# Edits to a helical minibinder against a bacterial nucleotidyltransferase

The starting design was a 73-residue minibinder that lay against a bacterial nucleotidyltransferase, mainly through the binder's first and third helices. All structures and binding outcomes described here were computed, not measured.

Target sequence: MRVKKMDLLQELKTLISKLKEEKIDFALCGGLAMAVYAFPRATMDIDIMIKPESLARVKEIAGRLGFSLDTGSLKFKGGKIEIYRLCKIEDESGDELLLDLLFVTPEINDVWESRKDVLWEGGAIPIVSPEGLIRLKSLRGSGQDADDIKHLKGLIDED

Starting design: MKKSYKELFFESKEKLEKILKEYNDESIPKIKEELGIFRERMKENGFTEKEIKVGLYTLLEWIEDFLEYYLNQ

A model of the two together, with the target as the first chain:
């Protein structure tokens, strides 16, 4: 009997269900939010916005779902952008899934306040608005020129 | 005394951050050197090869994020 491979959409549905059950305020963002708005992308990460005070509870919930590799807090732009990164590794396949928890900070509170519920797969999901996604992208430089880093990632995969 | 994944990640991140703040044509060899050190530290602390590969990937994802946010000052 082979172990099932990781299914990103199923992982997302399970995470959303547990966060809603525990009454955690969150909003889907990043590549999966883009996909919900009809621009599917290949991605191996889930990005959600949360309030910083929700971190402990979200870590506990995510840990029960297998997100046990704890990278910790990553700060950018002098702390205006802060991401807490967790990772899940499927034991048999070695498949990995990143969970990025983007904290609601004053710099992006407008994005948080403009979040909305979107009907998806028969249920409502709280999601960053399209305008909010543009706002979040505006805080970054072009990622299109990072060929050196993509090359290094390719070398790690070939080991 | 074994170090946690978080401790090992942040030790390497601190060194890489110094390299990235002055990113130039000589940075890739320095980044490769630190990734090798991280790999060996993970091994010494009992992490599996799968965990090590994910850790290396996570460091590279952070490097990309840092450059993107740093360049858009």

Binder helix 1 ran along target strand residues Leu69 to Leu74. Helix 3 covered target Cys87, Ile89 and Phe76, formed salt bridges with target Arg85, Arg140 and Lys153, and reached target Ile149. Each variant was made from, and compared with, the best binder so far, termed the template.

## Valine in place of Ile63

Binder Ile63, in helix 3, rested against target Ile149. The valine variant was superior by the score and became the template. Val63 had no lasting contact, but the binder shifted, its Thr58 hydrogen-bonding to target Arg85 and its Glu51 reaching target Leu69. The benefit may have come from this repositioning.

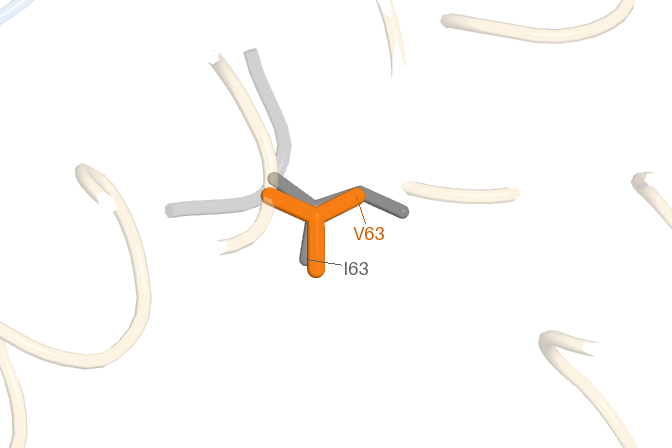
Valine (orange) in place of Ile63 (gray), with no target residue (blue in other close-ups) near enough to draw. Each close-up shows one of several predicted models, with close polar atoms joined by dashes; the discussion ignores those that don't recur across predictions.

## Glutamine in place of Phe10

In the new template, Phe10 of helix 1 lacked a consistent target partner. Glutamine was predicted to be tolerated but was not retained. Its amide hydrogen-bonded to the backbone of target Thr71 and Ser73, a gain perhaps offset as the pose shifted and binder Phe9 left target Leu74.

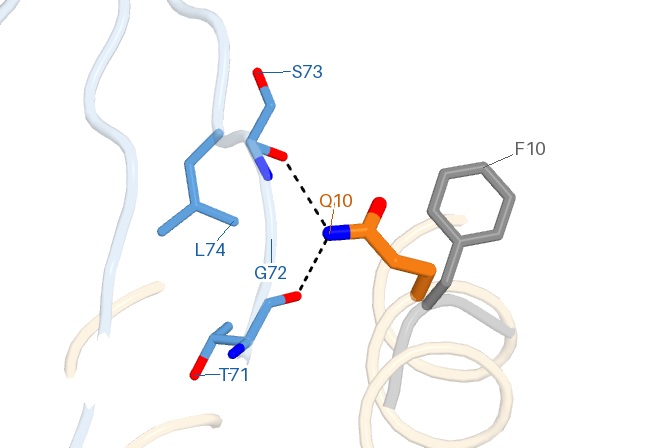
Glutamine in place of Phe10, beside target Thr71 to Leu74.

## Tyrosine in place of Lys6, glutamine in place of Glu51 and Glu68

Binder Lys6 touched target Asp70 and hydrogen-bonded to target Tyr84. Binder Glu51 lay on target Leu69 and Ile89, while binder Glu68 grazed target Lys77 and Arg140. The variant was inferior by the score. Binder Tyr6 covered target Asp70 to Gly72 and binder Gln51 kept its partners, but the pose moved, and no single edit could be blamed.

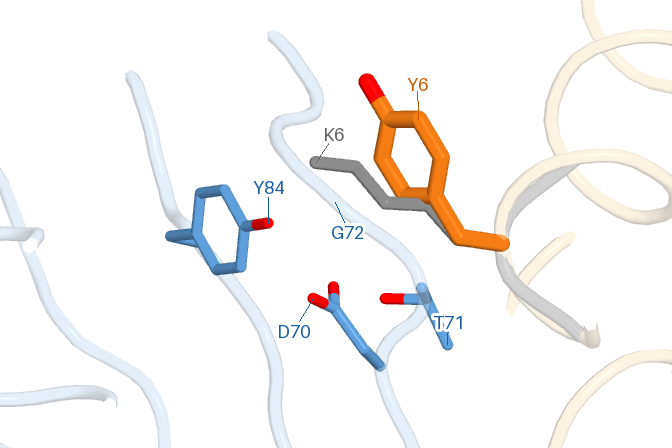
Tyrosine in place of Lys6, near target Asp70 to Gly72 and Tyr84.

## Histidine in place of Lys13, glutamate in place of Asp65, arginine in place of Glu68

Binder Lys13 touched target Leu74, and binder Asp65 formed a salt bridge with target Lys77, which binder Glu68 only brushed. The score was essentially unchanged, and the template stayed. His13 preserved its contact, Glu65 kept a backbone hydrogen bond without the salt bridge, and Arg68 reached target Gly143. Gains and losses may have cancelled.

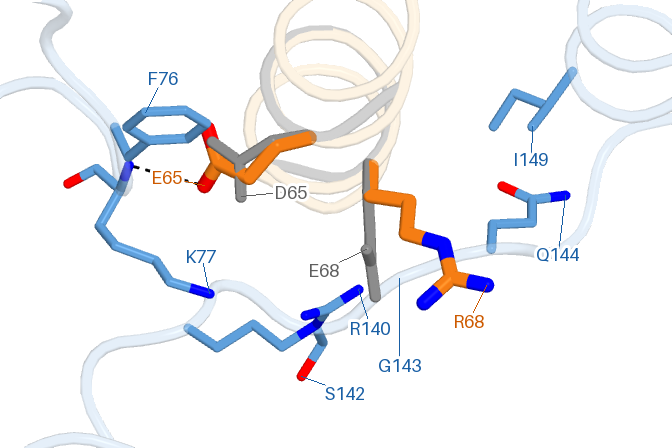
Glutamate in place of Asp65 and arginine in place of Glu68, near target Phe76, Lys77 and Gly143.

## Phenylalanine in place of Tyr5

Binder Tyr5, early in helix 1, lay against target Leu69 and Asp70. Removing its hydroxyl was predicted to be tolerated, although the edit was not kept. In a shifted pose, the ring held both partners and added target Thr71, suggesting that the hydroxyl was dispensable.

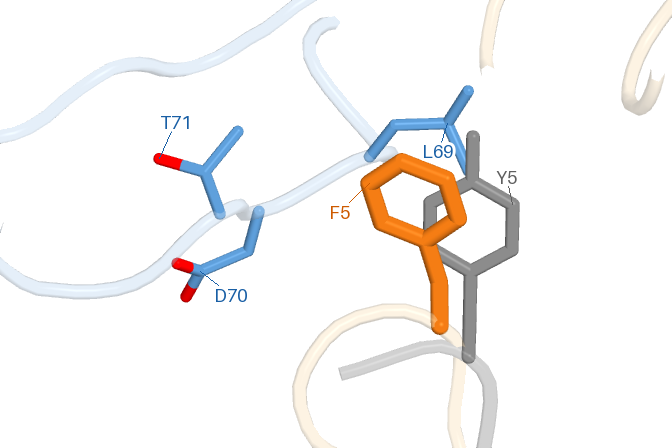
Phenylalanine in place of Tyr5, beside target Leu69 to Thr71.

## Lysine in place of Tyr5, glutamine in place of Phe9, tryptophan in place of Tyr69

These binder rings respectively covered target Leu69 and Asp70, Thr71 and Leu74, and Lys77 and Gly78. The combination was predicted to be severely damaging. No reliable pose emerged, possibly because helix 1 had lost two aromatic anchors.

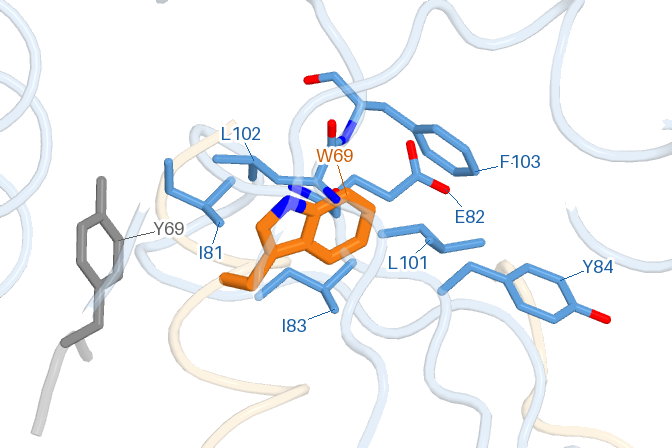
Tryptophan in place of Tyr69, overlaid on the earlier pose, with target Ile81 to Tyr84.

## Phenylalanine in place of Tyr5 and Trp62, lysine in place of Glu40

Binder Trp62 lay on target Leu74 and Phe76 and hydrogen-bonded to the target Lys75 backbone. Binder Tyr5 touched target Leu69 and Asp70, whereas Glu40, in binder helix 2, had no steady partner. The edits were predicted to weaken binding. Phe5 kept only target Leu69, and Lys40 stayed free. Phe62, smaller and lacking the indole NH, merely skimmed the strand, a plausible but unisolated cause.

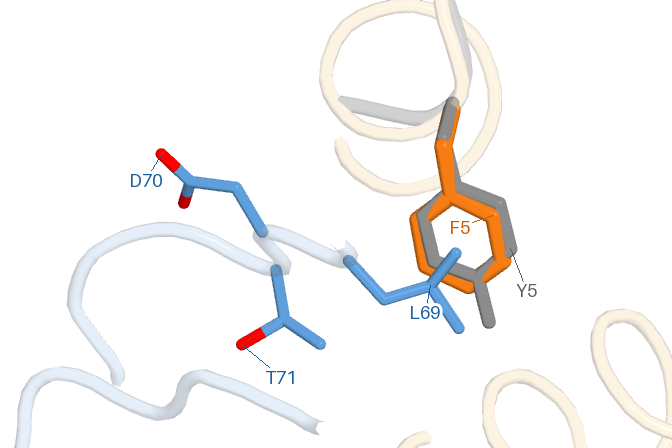
Phenylalanine in place of Tyr5, with target Leu69 to Thr71.

## Histidine in place of Tyr5

A smaller, more polar ring replaced the tyrosine over target Leu69 and Asp70. The variant scored about level with the template, which remained. Binder His5 touched target Leu69 and hydrogen-bonded to target Thr71, so this ring apparently also sufficed.

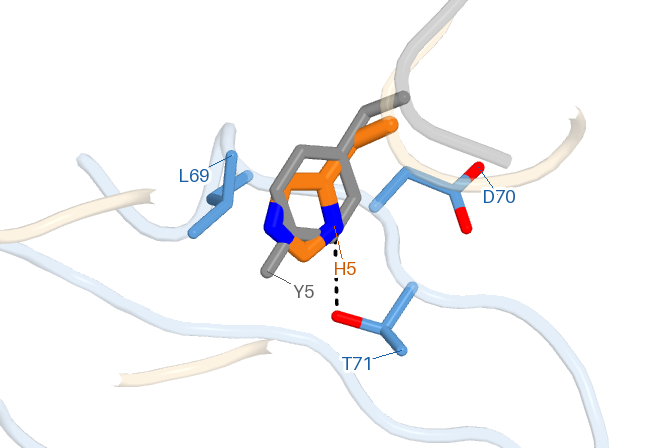
Histidine in place of Tyr5, beside target Leu69 to Thr71.

## Aspartate in place of Phe9

Binder Phe9 covered target Thr71 and Leu74. Aspartate was predicted to weaken binding greatly. The complex could not be modelled with confidence, probably because a short, charged side chain could not replace a ring against leucine.

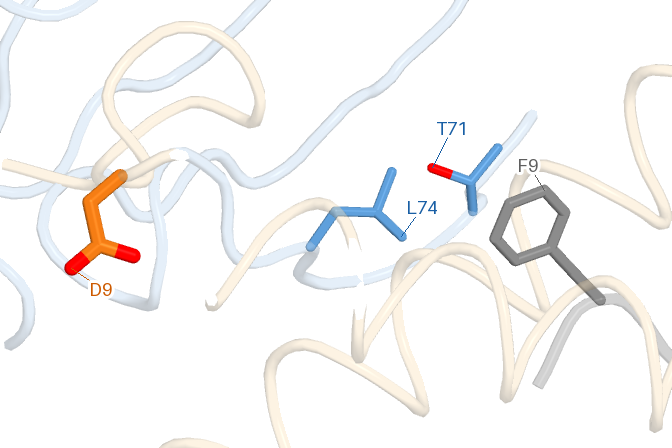
Aspartate in place of Phe9, overlaid on the earlier pose, with target Thr71 and Leu74.

## Leucine in place of Glu51

Binder Glu51, early in helix 3, contacted target Leu69 and Ile89. The leucine variant was far inferior by the score and had no dependable pose. The contacts did not explain this, since leucine would ordinarily suit such nonpolar neighbors.

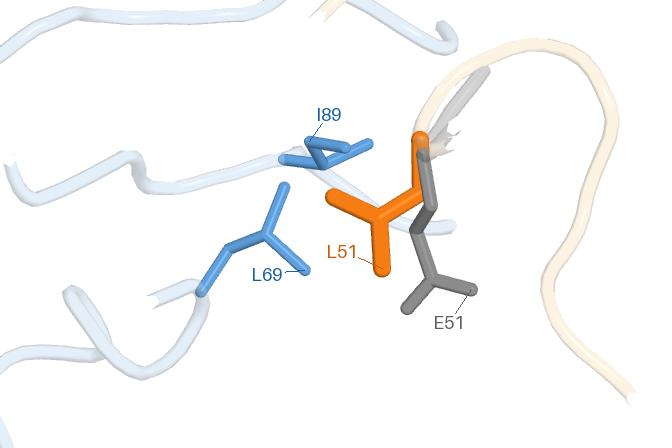
Leucine in place of Glu51, overlaid on the earlier pose, with target Leu69 and Ile89.

## Phenylalanine in place of Lys13

Binder Lys13, in helix 1, leaned on target Leu74. Predicted binding hardly changed with phenylalanine, and the template was kept. The ring met the same leucine, as histidine had, suggesting that this contact needed no positive charge.

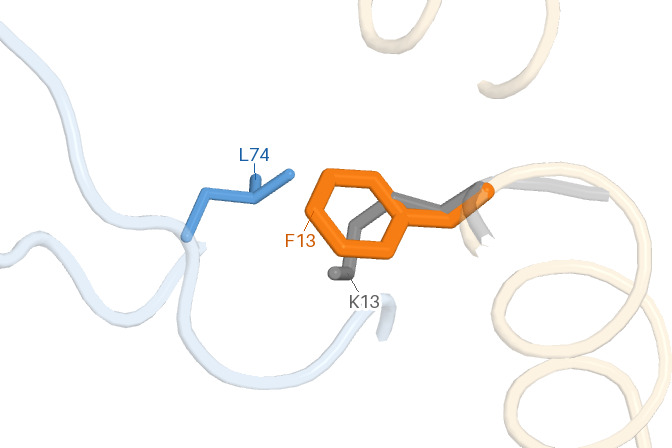
Phenylalanine in place of Lys13, beside target Leu74.

## Methionine in place of Tyr5

A flexible chain replaced the ring on target Leu69 and Asp70. This was predicted to be highly damaging. Binder Met5 touched target Leu69 and Thr71, but the pose shifted, separating binder Lys6 from target Tyr84 and binder Trp62 from target Leu74. A flat ring here may help to seat the binder.

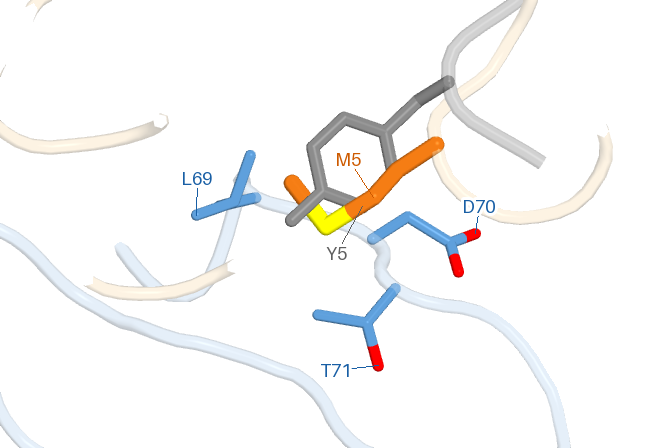
Methionine in place of Tyr5, beside target Leu69 to Thr71.

## Phenylalanine in place of Tyr5, glutamine in place of Phe10, aspartate in place of Tyr57

Binder Tyr5 touched target Leu69 and Asp70, binder Phe10 had no stable contact, and binder Tyr57 grazed target Arg85 and Leu98. Together the edits were predicted to strengthen binding greatly, and this variant became the template.

Phe5 kept both partners, Gln10 hydrogen-bonded to the target Thr71 backbone, and binder Glu61 gained contact with target Phe76. Asp57 sat near the like-charged target Glu96, which did not explain a gain. The first two edits had each been neutral alone, implicating either Asp57 or the combination.

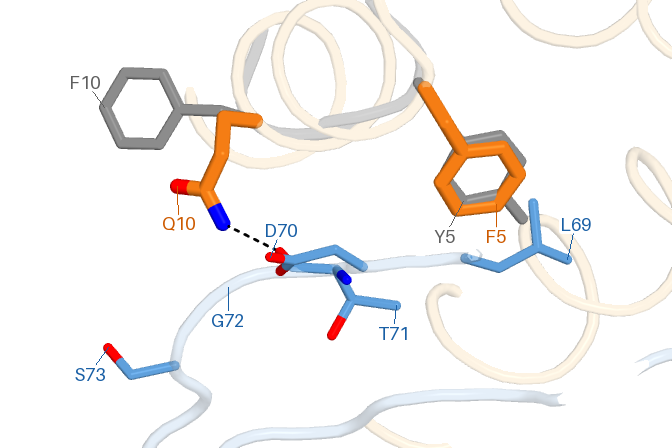
Phenylalanine in place of Tyr5 and glutamine in place of Phe10, along target Leu69 to Ser73.

## Arginine in place of Phe5, histidine in place of Lys6, isoleucine in place of Trp62

The old binder residues respectively engaged target Leu69 and Asp70, Asp70 and Tyr84, and Leu74 to Phe76. By the score, the variant was markedly inferior. Arg5 hydrogen-bonded to target Thr71, but His6 and Ile62 made only glancing contacts, probably loosening both helices.

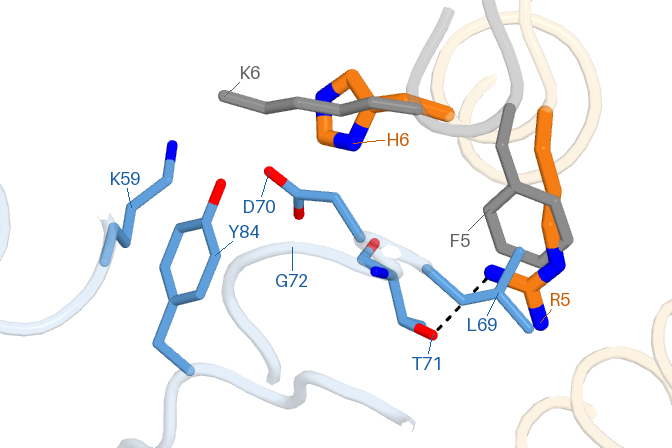
Arginine in place of Phe5 and histidine in place of Lys6, near target Leu69 to Gly72 and Tyr84.

## Phenylalanine in place of Ile28

Binder Ile28, in helix 2, had no persistent target contact in this template. The edit was predicted to be tolerated and was not carried forward. Phe28 likewise found no partner, presumably lying outside the interface.

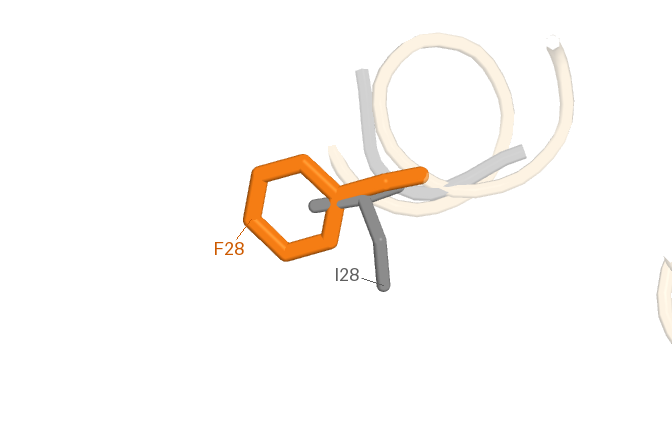
Phenylalanine in place of Ile28, with no target residue near enough to draw.

## Tyrosine in place of Phe9

This edit added a hydroxyl to the ring covering target Thr71 and Leu74. It was predicted to weaken binding sharply. Binder Tyr9 lost target Leu74, and binder Trp62 lost its hydrogen bond to the target backbone. Even one polar group seemed to suit this nonpolar patch poorly.

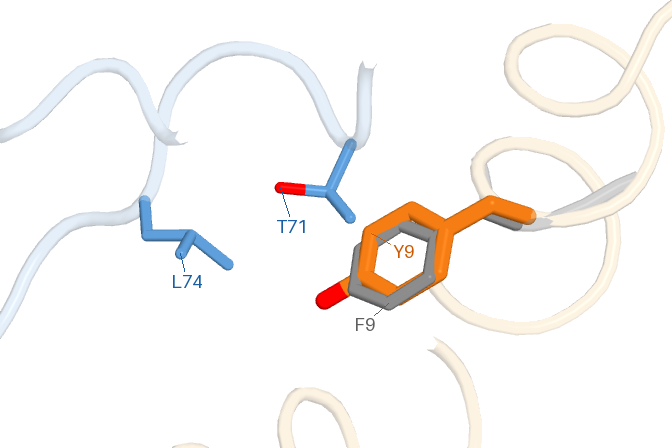
Tyrosine in place of Phe9, beside target Thr71 and Leu74.

## Glutamine in place of Phe5 and Trp62, glutamate in place of Lys13

Binder Phe5 covered target Leu69 and Asp70, while binder Lys13 and Trp62 shared target Leu74. The set was predicted to be very damaging. Gln62 preserved the tryptophan's contacts, including its hydrogen bond, but Gln5 kept only target Leu69 and Glu13 scarcely reached the strand. Lost aromatic surface may have mattered.

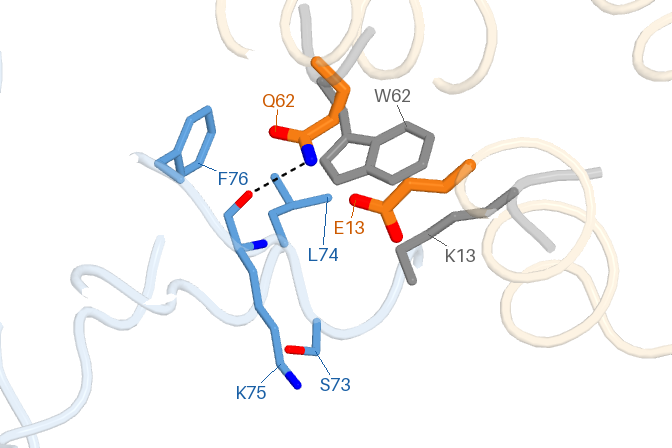
Glutamine in place of Trp62 and glutamate in place of Lys13, near target Ser73 to Phe76.

## Lysine in place of Phe5, asparagine in place of Lys53 and Tyr69

Binder Phe5 lay on target Leu69 and Asp70, binder Lys53 brushed target Glu96, and binder Tyr69 covered target Lys77 and Gly78. The variant was far inferior by the score and could not be placed reliably. Removing rings at both ends of the interface was a possible cause.

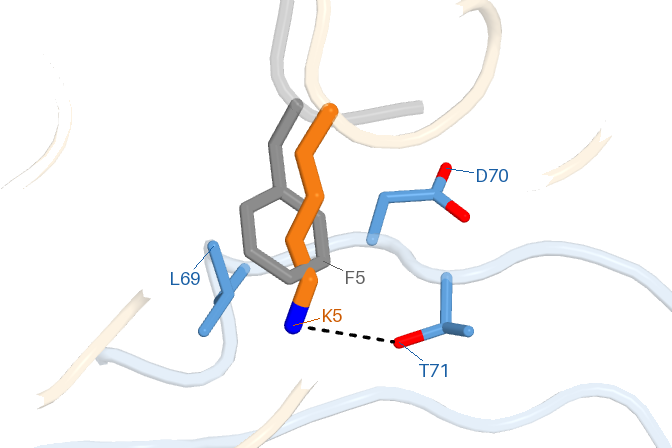
Lysine in place of Phe5, with target Leu69 to Thr71.

## Tyrosine in place of Phe9, glutamine in place of Glu61, methionine in place of Asp65

Binder Phe9 touched target Thr71 and Leu74, and binder Glu61 and Asp65 formed salt bridges with target Arg85 and Lys77, respectively. Binding was predicted to weaken greatly. Both bridges disappeared, although Gln61 hydrogen-bonded to target Arg85 and Met65 touched target Phe76. Tyr9 again lost target Leu74 and had been very damaging alone, so the acids' contribution remained unresolved.

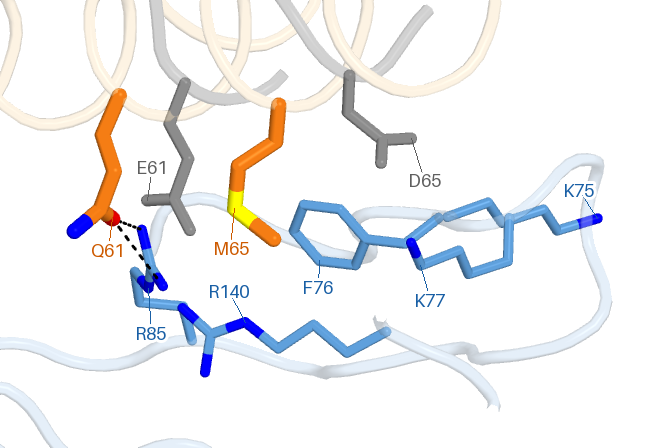
Methionine in place of Asp65 and glutamine in place of Glu61, near target Phe76, Lys77 and Arg85.

## The final design and what the predictions favored

The best design carried phenylalanine in place of Tyr5, glutamine in place of Phe10, aspartate in place of Tyr57 and valine in place of Ile63. It was far superior to the start by the score, with a confidently predicted interface.

Final design: MKKSFKELFQESKEKLEKILKEYNDESIPKIKEELGIFRERMKENGFTEKEIKVGLDTLLEWVEDFLEYYLNQ

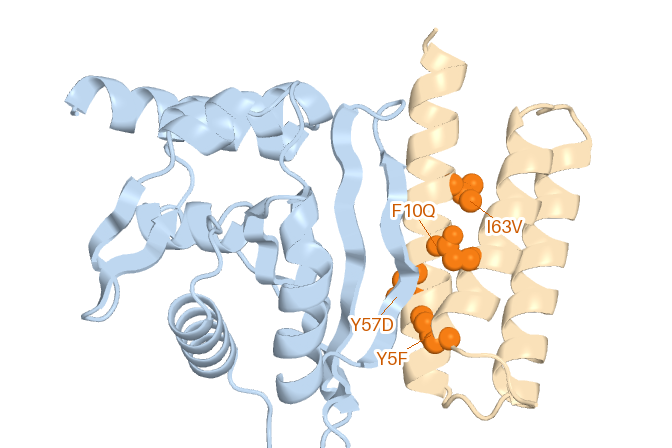
The final complex, with the target pale blue, the binder pale orange and the changed side chains as orange spheres.

The predictions favored aromatic cover of the target strand from Leu69 to Phe76. On the binder, this meant a ring at position 5, phenylalanine at 9 and probably tryptophan at 62. Polar binder residues surrounded this core: Lys6, Gln10 and Thr58 supplied hydrogen bonds, and acids at 61, 65 and 68 paired with target Arg85 or Lys77. Binder Val63 was favored, as was Asp57 together with Phe5 and Gln10, while positions 13 and 28 accepted phenylalanine.

The predictions argued against a charge or hydroxyl at binder position 9, methionine at 5, leucine at 51, and removing several interface rings at once.